# Substitutions in a minibinder against a Desulfobulbus Hpt domain protein

Target, an Hpt domain protein from Desulfobulbus (possibly one domain of it): MDRAAYLHRMKEHLMSAYLLSEDKAETMIPVFVNALRSHMDRLAELAADSDLEQLGRASHAVKGALLNVGLHDLAETAAALEQQCKNGVCSHDFQAMITNLQYTVSRFCDDR

Starting minibinder, 67 residues: SELLDKIIEAVLESYRKGGKKAYRLKVVASVVAAGAANGDDPKANFSISDVLKIVDKLVAKEEAAKQ

Here is the predicted structure of the unmutated complex.
């Protein structure tokens, strides 16, 4: 899914779930994107760390930011990361899940 | 929580000044700002939908009281 498709999904979510006009939804997209980028950068920064409490909290923040903009499919990945941190057991693909999520988010949070 | 209570009061003030059209944007802006200011802190662990559910009920009560 390309950047324009993700941004369209976010706009439609803001309009339908929060009853915002199209103009107001468009005004808020950069704010949500910046918040999501900040949370994702924090999670990616922590990815080399063995502190599962901080990783879990960062994963939770990414999940919340994705749900706020209606990207439920991506939020499922963040939720899985959070759950693994809470369980104290990281799957063999844990780091790959973070890397893939970061790559996907960067495609619509970065300016191209 | 104290942060949530402050947001609700600010949103209700926006409703009282600008009516039903004014408060939803204030909810969205306030929750996003709270997340940005507090990072992953649990005290800011509430969604836009959570706040909207609370505020929609409070606004409905104020509308009924005007009738």
């Amino acid at each position: 899914m390309d950047r324009a498709a993700y941004l369209h999904r976010m706009k439609e979510h803001l309009m339908s779930a929060y009853l915002l006009s199209e103009d107001k939804a468009e005004t808020m997209i950069p704010v949500f994107v910046n918040a999501l980028r900040s949370h994702m950068d924090r999670l990616a920064e922590l990815a080399a760390d063995s502190d599962l409490e901080q990783l879990g909290r960062a994963s939770h923040a990414v999940k919340g930011a994705l749900l706020n903009v209606g990207l439920h499919d991506l939020a499922e990945t963040a939720a899985a990361l959070e759950q693994q941190c809470k369980n104290g057991v990281c799957s063999h693909d844990f780091q790959a899940m973070i890397t893939n999520l970061q790559y996907t988010v960067s495609r619509f949070c970065d300016d191209r | 929580s104290e942060l949530l209570d402050k947001i609700i009061e600010a949103v209700l003030e926006s409703y009282r000044k600008g009516g039903k059209k004014a408060y939803r944007l204030k909810v969205v802006a306030s929750v996003v700002a709270a997340g940005a200011a507090n990072g992953d802190d649990p005290k800011a662990n509430f969604s836009i939908s959570d706040v909207l559910k609370i505020v929609d009920k409070l606004v409905a009560k104020e509308e009924a009281a005007k009738q």

The modelled site was mostly helical. It combined nonpolar and aromatic target residues (Ala17, Tyr18, Met28, Val31, Phe32, Ala35, Ala61 and Leu67) with basic and polar ones (Lys24, His39, Arg42, Arg57, His60 and Asn68), while a loop contributed Leu19, Leu20 and Ser21.

Nothing was measured in a laboratory: all structures were predicted, and each effect was judged from the computed interface. Each variant was made from, and compared with, the best design up to that point, called the working design.

## 1. I48V

I48V, in binder helix 3, was predicted to diminish binding. Valine keeps the branched shape of isoleucine but is one carbon smaller, so it may have offered less surface for packing. This remained an inference, because neither the starting design nor the variant could be placed reliably on the target.

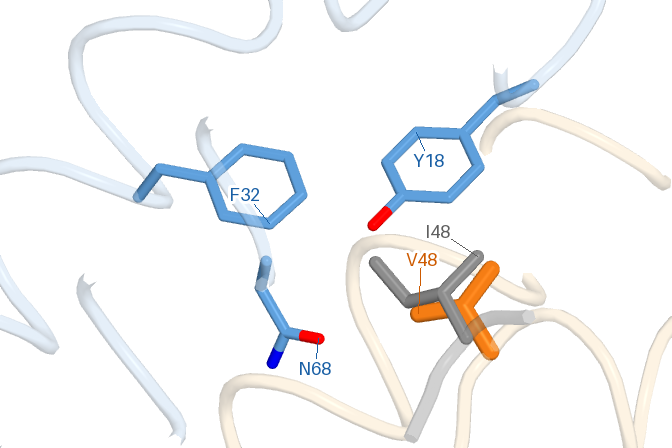
I48V with target Tyr18, Phe32 and Asn68; in the close-ups, the old side chain is gray, the new one orange and target residues blue. Each close-up shows one of several predicted models, with close polar atoms joined by dashes; the text goes by what most predictions agree on, which may be fewer bonds.

## 2. D40N

The binder loop substitution D40N was also expected to reduce affinity. It removed a negative charge while nearly preserving side-chain shape, a plausible drawback against a site bearing arginines. The docking stayed uncertain, however, so no particular contact could be blamed.

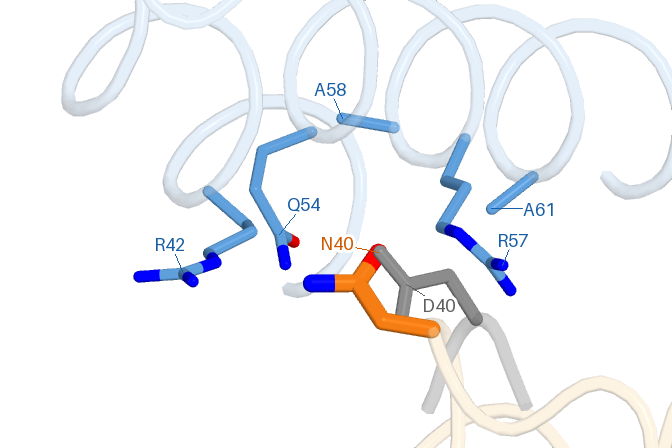
D40N with target Arg42, Gln54, Arg57, Ala58 and Ala61.

## 3. R24K and L52K

Together, R24K in binder helix 2 and L52K in helix 3 were predicted to diminish binding. The first kept a positive charge but gave up the flat guanidinium group, and the second put a charge in place of a hydrophobic side chain. No dependable pose was obtained, and the effects of the two could not be separated.

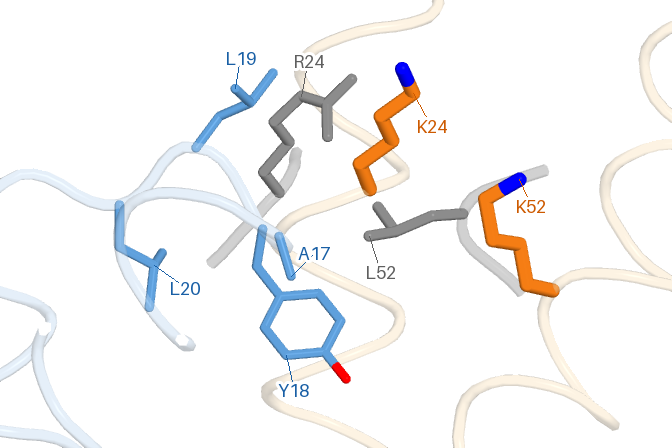
R24K and L52K with target Ala17, Tyr18, Leu19 and Leu20.

## 4. K43D

K43D left predicted binding essentially unchanged. Reversing this charge in the binder loop did not resolve how the two proteins met, and the starting sequence remained the working design.

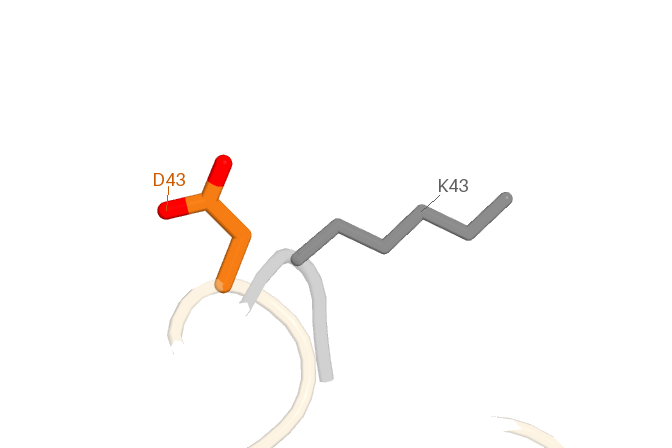
K43D, with no target residue near enough to be drawn.

## 5. K21E

K21E, in binder helix 2, was predicted to boost binding greatly and was carried forward. The binder now adopted a well-defined pose, yet its Glu21 made no persistent contact with the target, so direct contacts did not explain the gain. One possibility is that the original lysine was repelled by positive charge on the target, such as that of Lys24.

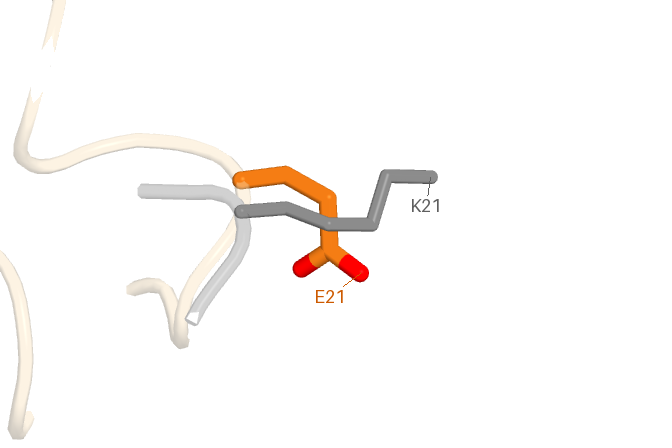
K21E, with no target residue near enough to be drawn.

## 6. R24W

R24W was expected to reduce affinity sharply. In the working design, Arg24 of binder helix 2 rested against target Leu19; with tryptophan there, the complex could no longer be modelled with confidence. The rigid indole may have fitted poorly where a long, flexible side chain had lain along the target loop, or the lost charge may have mattered. Arginine was retained.

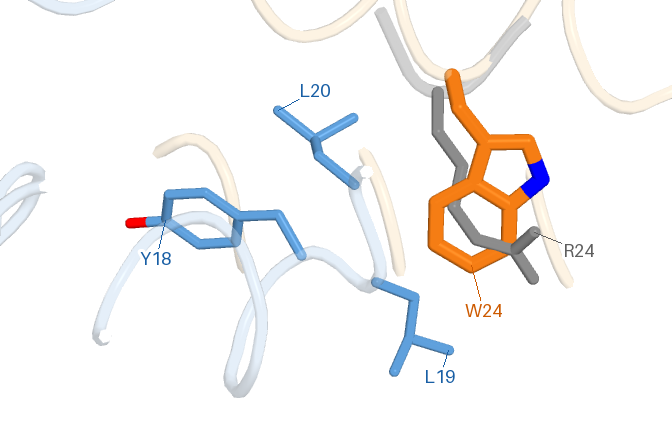
R24W, laid onto the earlier design's pose, with target Tyr18, Leu19 and Leu20.

## 7. S47R

The loop substitution S47R was expected to enhance affinity and joined the working design. Binder Ser47 had only grazed target Asn68, whereas arginine hydrogen-bonded to it and lay against target Leu67. Its long aliphatic stem and polar tip probably suited this pairing of nonpolar and polar neighbours. The gain came despite the loss of a hydrogen bond from binder Asn45 to the backbone of target His60.

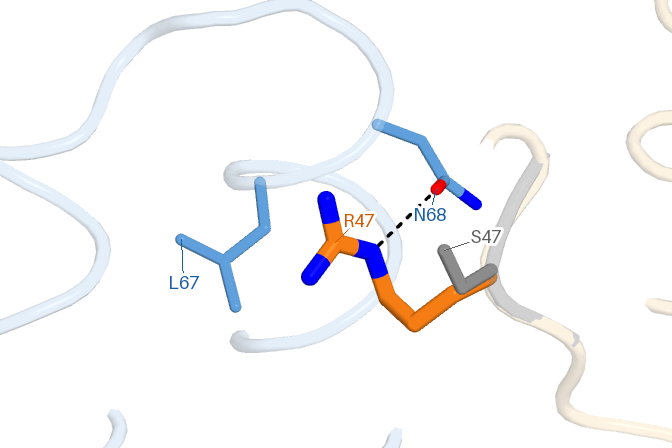
S47R with target Leu67 and Asn68.

## 8. G39P and N45Q

Combining G39P and N45Q in the binder loop was predicted to boost binding, and both were kept. Binder Gly39 had brushed target His39 and Ala61, while the proline settled against target Arg42. Binder Asn45 had still formed a hydrogen bond with target His60, and the longer glutamine instead packed against His60 and Ala61.

Elsewhere, packing was lost between binder Ala29 and target Met28, and between binder Asp40 and target Arg57. Proline may have stiffened the loop and glutamine may have covered more surface, but neither substitution was tested alone.

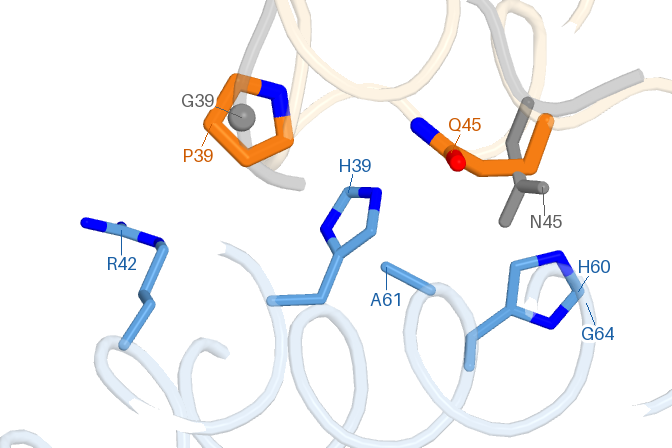
N45Q and G39P with target His39, Arg42, His60, Ala61 and Gly64.

## 9. L25I

L25I, in binder helix 2, made no appreciable difference to predicted affinity. Both isomers lay against target Lys24 and Met28, suggesting that this surface was indifferent to where the side chain branched. The working design kept leucine.

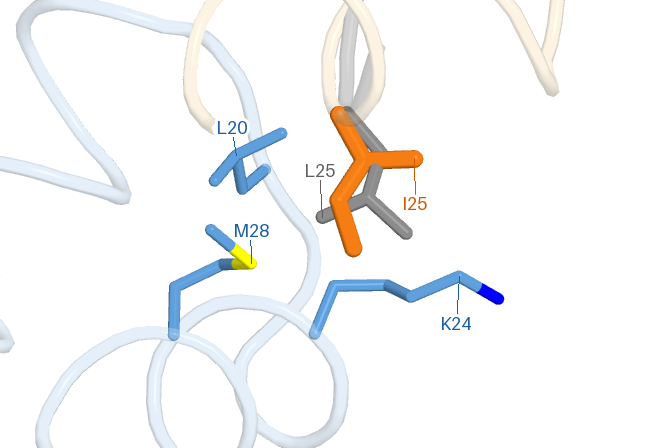
L25I with target Leu20, Lys24 and Met28.

## 10. E21N

With E21N, binding was predicted to stay about the same. In the current working design, binder Glu21 hydrogen-bonded to target Ser21, whereas asparagine found no lasting partner. Neither that bond nor the negative charge therefore seemed essential, which suggested that K21E had helped mainly by removing lysine. Glutamate stayed in place.

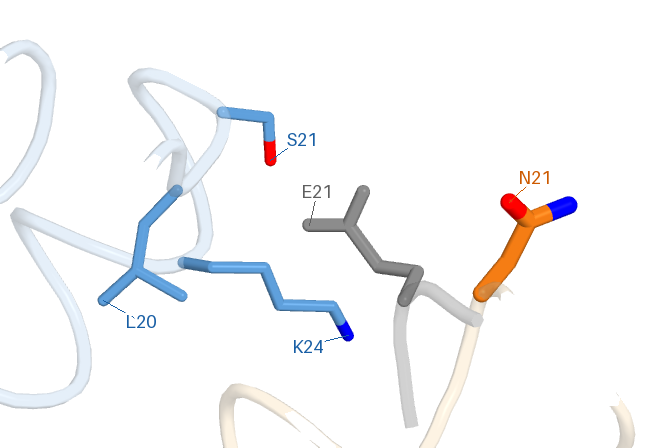
E21N with target Leu20, Ser21 and Lys24.

## 11. L25E

L25E was neutral for predicted binding and was not adopted. Binder Leu25 had touched both Lys24 and Met28 of the target. Glutamate gave up the methionine contact but remained against the lysine and formed a salt bridge with it, so charge pairing may have offset the lost hydrophobic packing.

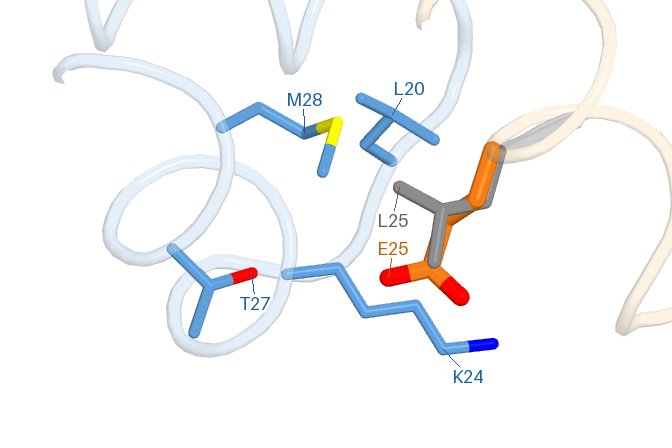
L25E with target Leu20, Lys24, Thr27 and Met28.

## 12. G18H and L25E

Pairing G18H, in binder helix 1, with L25E left expected affinity at a similar level. Neither glycine nor histidine at binder position 18 engaged the target consistently, and binder Glu25 again exchanged contact with target Met28 for a salt bridge to target Lys24. Binder Pro42 also came to rest on target His60, with no evident net benefit. Neither substitution was kept.

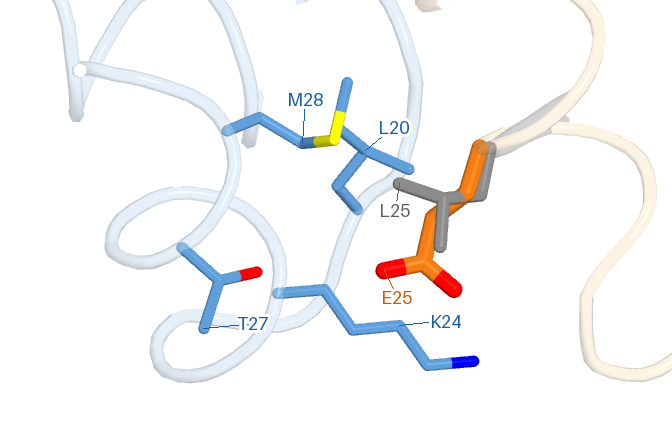
L25E with target Leu20, Lys24, Thr27 and Met28.

## 13. E13K and P39E

The variant carrying E13K and P39E was predicted to bind about as well as the working design and was set aside. Binder position 13, in helix 1, had no stable target contact with either charge. In the loop, binder Pro39 had leaned on target Arg42, whereas glutamate packed against target Ser38 and His39 and hydrogen-bonded to the serine. These contacts may have compensated for the loss of proline.

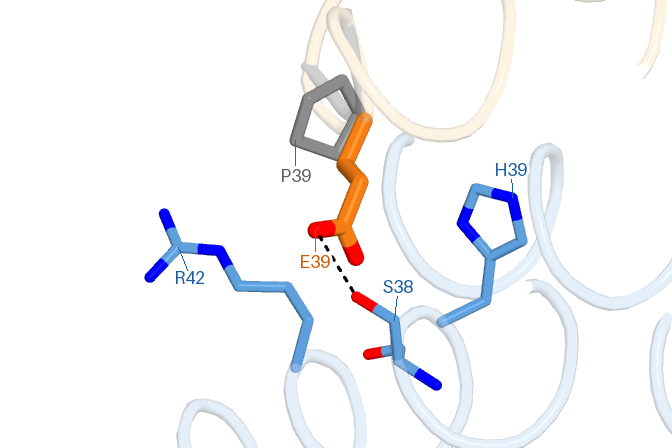
P39E with target Ser38, His39 and Arg42.

## 14. D40E and R47H

D40E and R47H together had little effect on predicted affinity and were not carried forward. Binder Glu40 preserved the backbone hydrogen bond to target Arg57, but only packed against target Arg42, where aspartate had formed a salt bridge. Binder Arg47, which by now lay on target Leu67 without its earlier hydrogen bond, gave way to a histidine that skimmed target Leu67 and Asn68. The contacts looked poorer and did not explain the unchanged outcome.

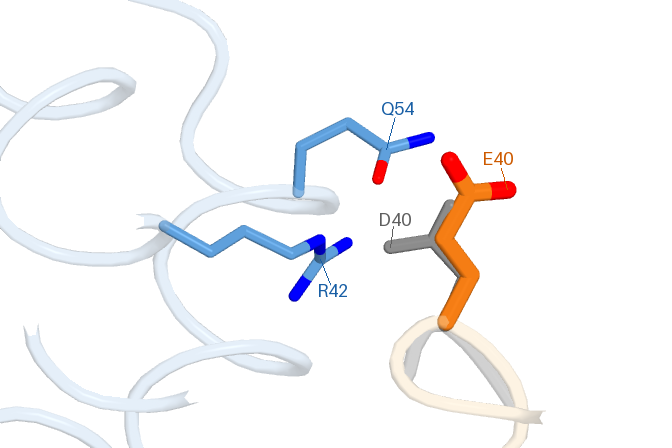
D40E with target Arg42 and Gln54.

## 15. E21Q

E21Q was expected neither to enhance nor to reduce affinity. Like binder Glu21, glutamine hydrogen-bonded to target Ser21; it also bonded to the backbone of target Leu19 and Ser21 and packed against Leu20. Such polar bonds can yield little when they merely replace bonds to water, which may have been the case here. Glutamate was retained.

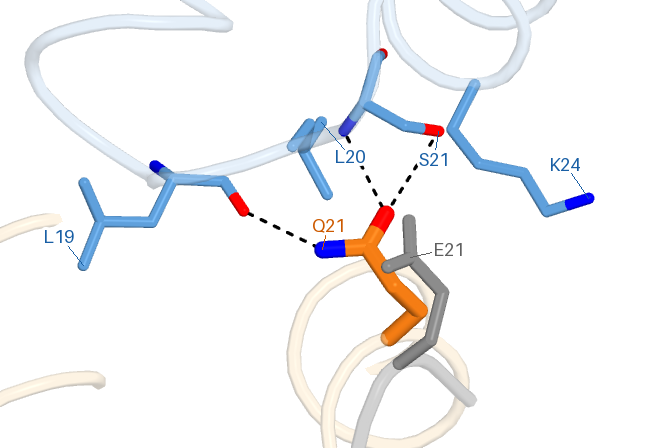
E21Q with target Leu19, Leu20, Ser21 and Lys24.

## 16. V28A

Predicted binding held roughly steady with V28A, in binder helix 2. Valine had nestled against target Tyr18, Met28 and Phe32, while alanine only just reached the latter two. The contacts did not account for this tolerance, since less hydrophobic packing would ordinarily carry a cost. The working design kept valine.

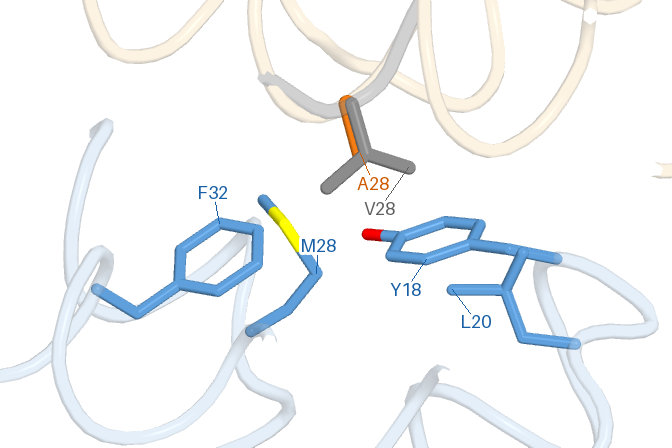
V28A with target Tyr18, Leu20, Met28 and Phe32.

## 17. E21F and P42K

E21F combined with P42K produced no clear change in predicted binding, and neither was adopted. Phenylalanine at binder position 21 lost the hydrogen bond to target Ser21 and made no regular contact in its place. Binder Lys42 maintained the proline's packing against target Arg57, extended it to His60 and formed a salt bridge with target Glu82. The substitutions may each have been neutral, or their effects may have cancelled.

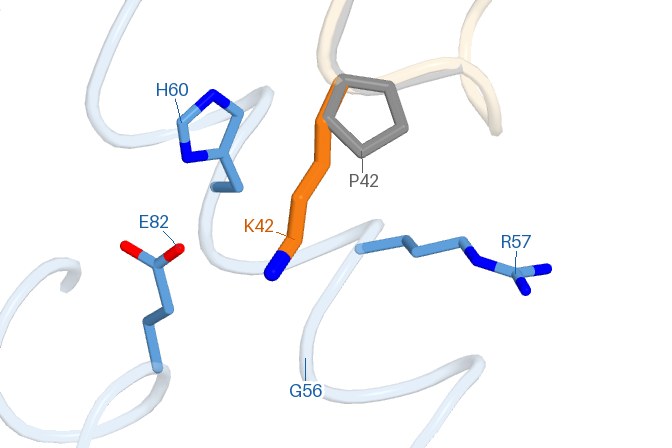
P42K with target Gly56, Arg57, His60 and Glu82.

## The best design and the target's preferences

The best design was variant 8, which carried K21E, G39P, N45Q and S47R and was predicted to bind far better than the starting sequence.

Final sequence: SELLDKIIEAVLESYRKGGKEAYRLKVVASVVAAGAANPDDPKAQFRISDVLKIVDKLVAKEEAAKQ

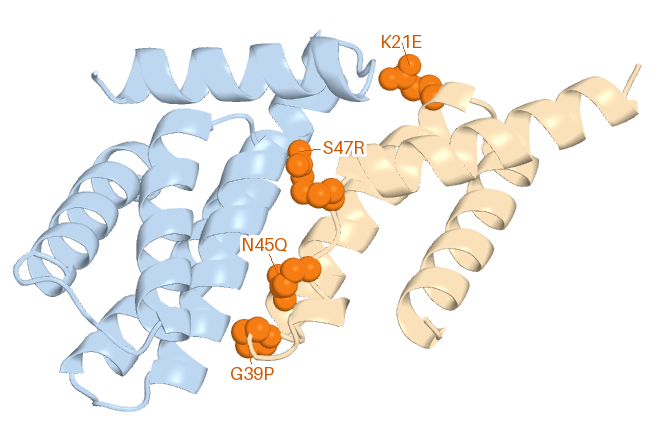
The final complex, with the target pale blue, the binder pale orange and side chains that differ from the start shown as orange spheres.

The predictions favored a binder that met the target's nonpolar patch with hydrophobic side chains from helices 2 and 3. Binder Val28 and Val32 together covered target Tyr18, Met28, Val31 and Phe32. Binder Ile48 lay against target Tyr18, Phe32 and Asn68, and binder Leu52 against Tyr18. Along the binder loop, the favored design offered an acidic Asp40 to target Arg42 and a long Arg47 to target Leu67, with further packing from Pro39, Pro42 and Gln45, although several loop replacements were tolerated in pairs. Backbone hydrogen bonds tied binder Asp40 to target Arg57, and binder Phe46 and Ile48 to target Asn68.

Binder position 21 accepted glutamate or a neutral amide, position 25 a branched hydrophobic residue or glutamate, and position 28 valine or alanine. Above all, the predictions favored avoiding lysine at binder position 21 and tryptophan at 24. On evidence from variants without a reliable pose, they also favored keeping isoleucine over valine at 48, keeping the acid at 40, and avoiding lysines together at 24 and 52.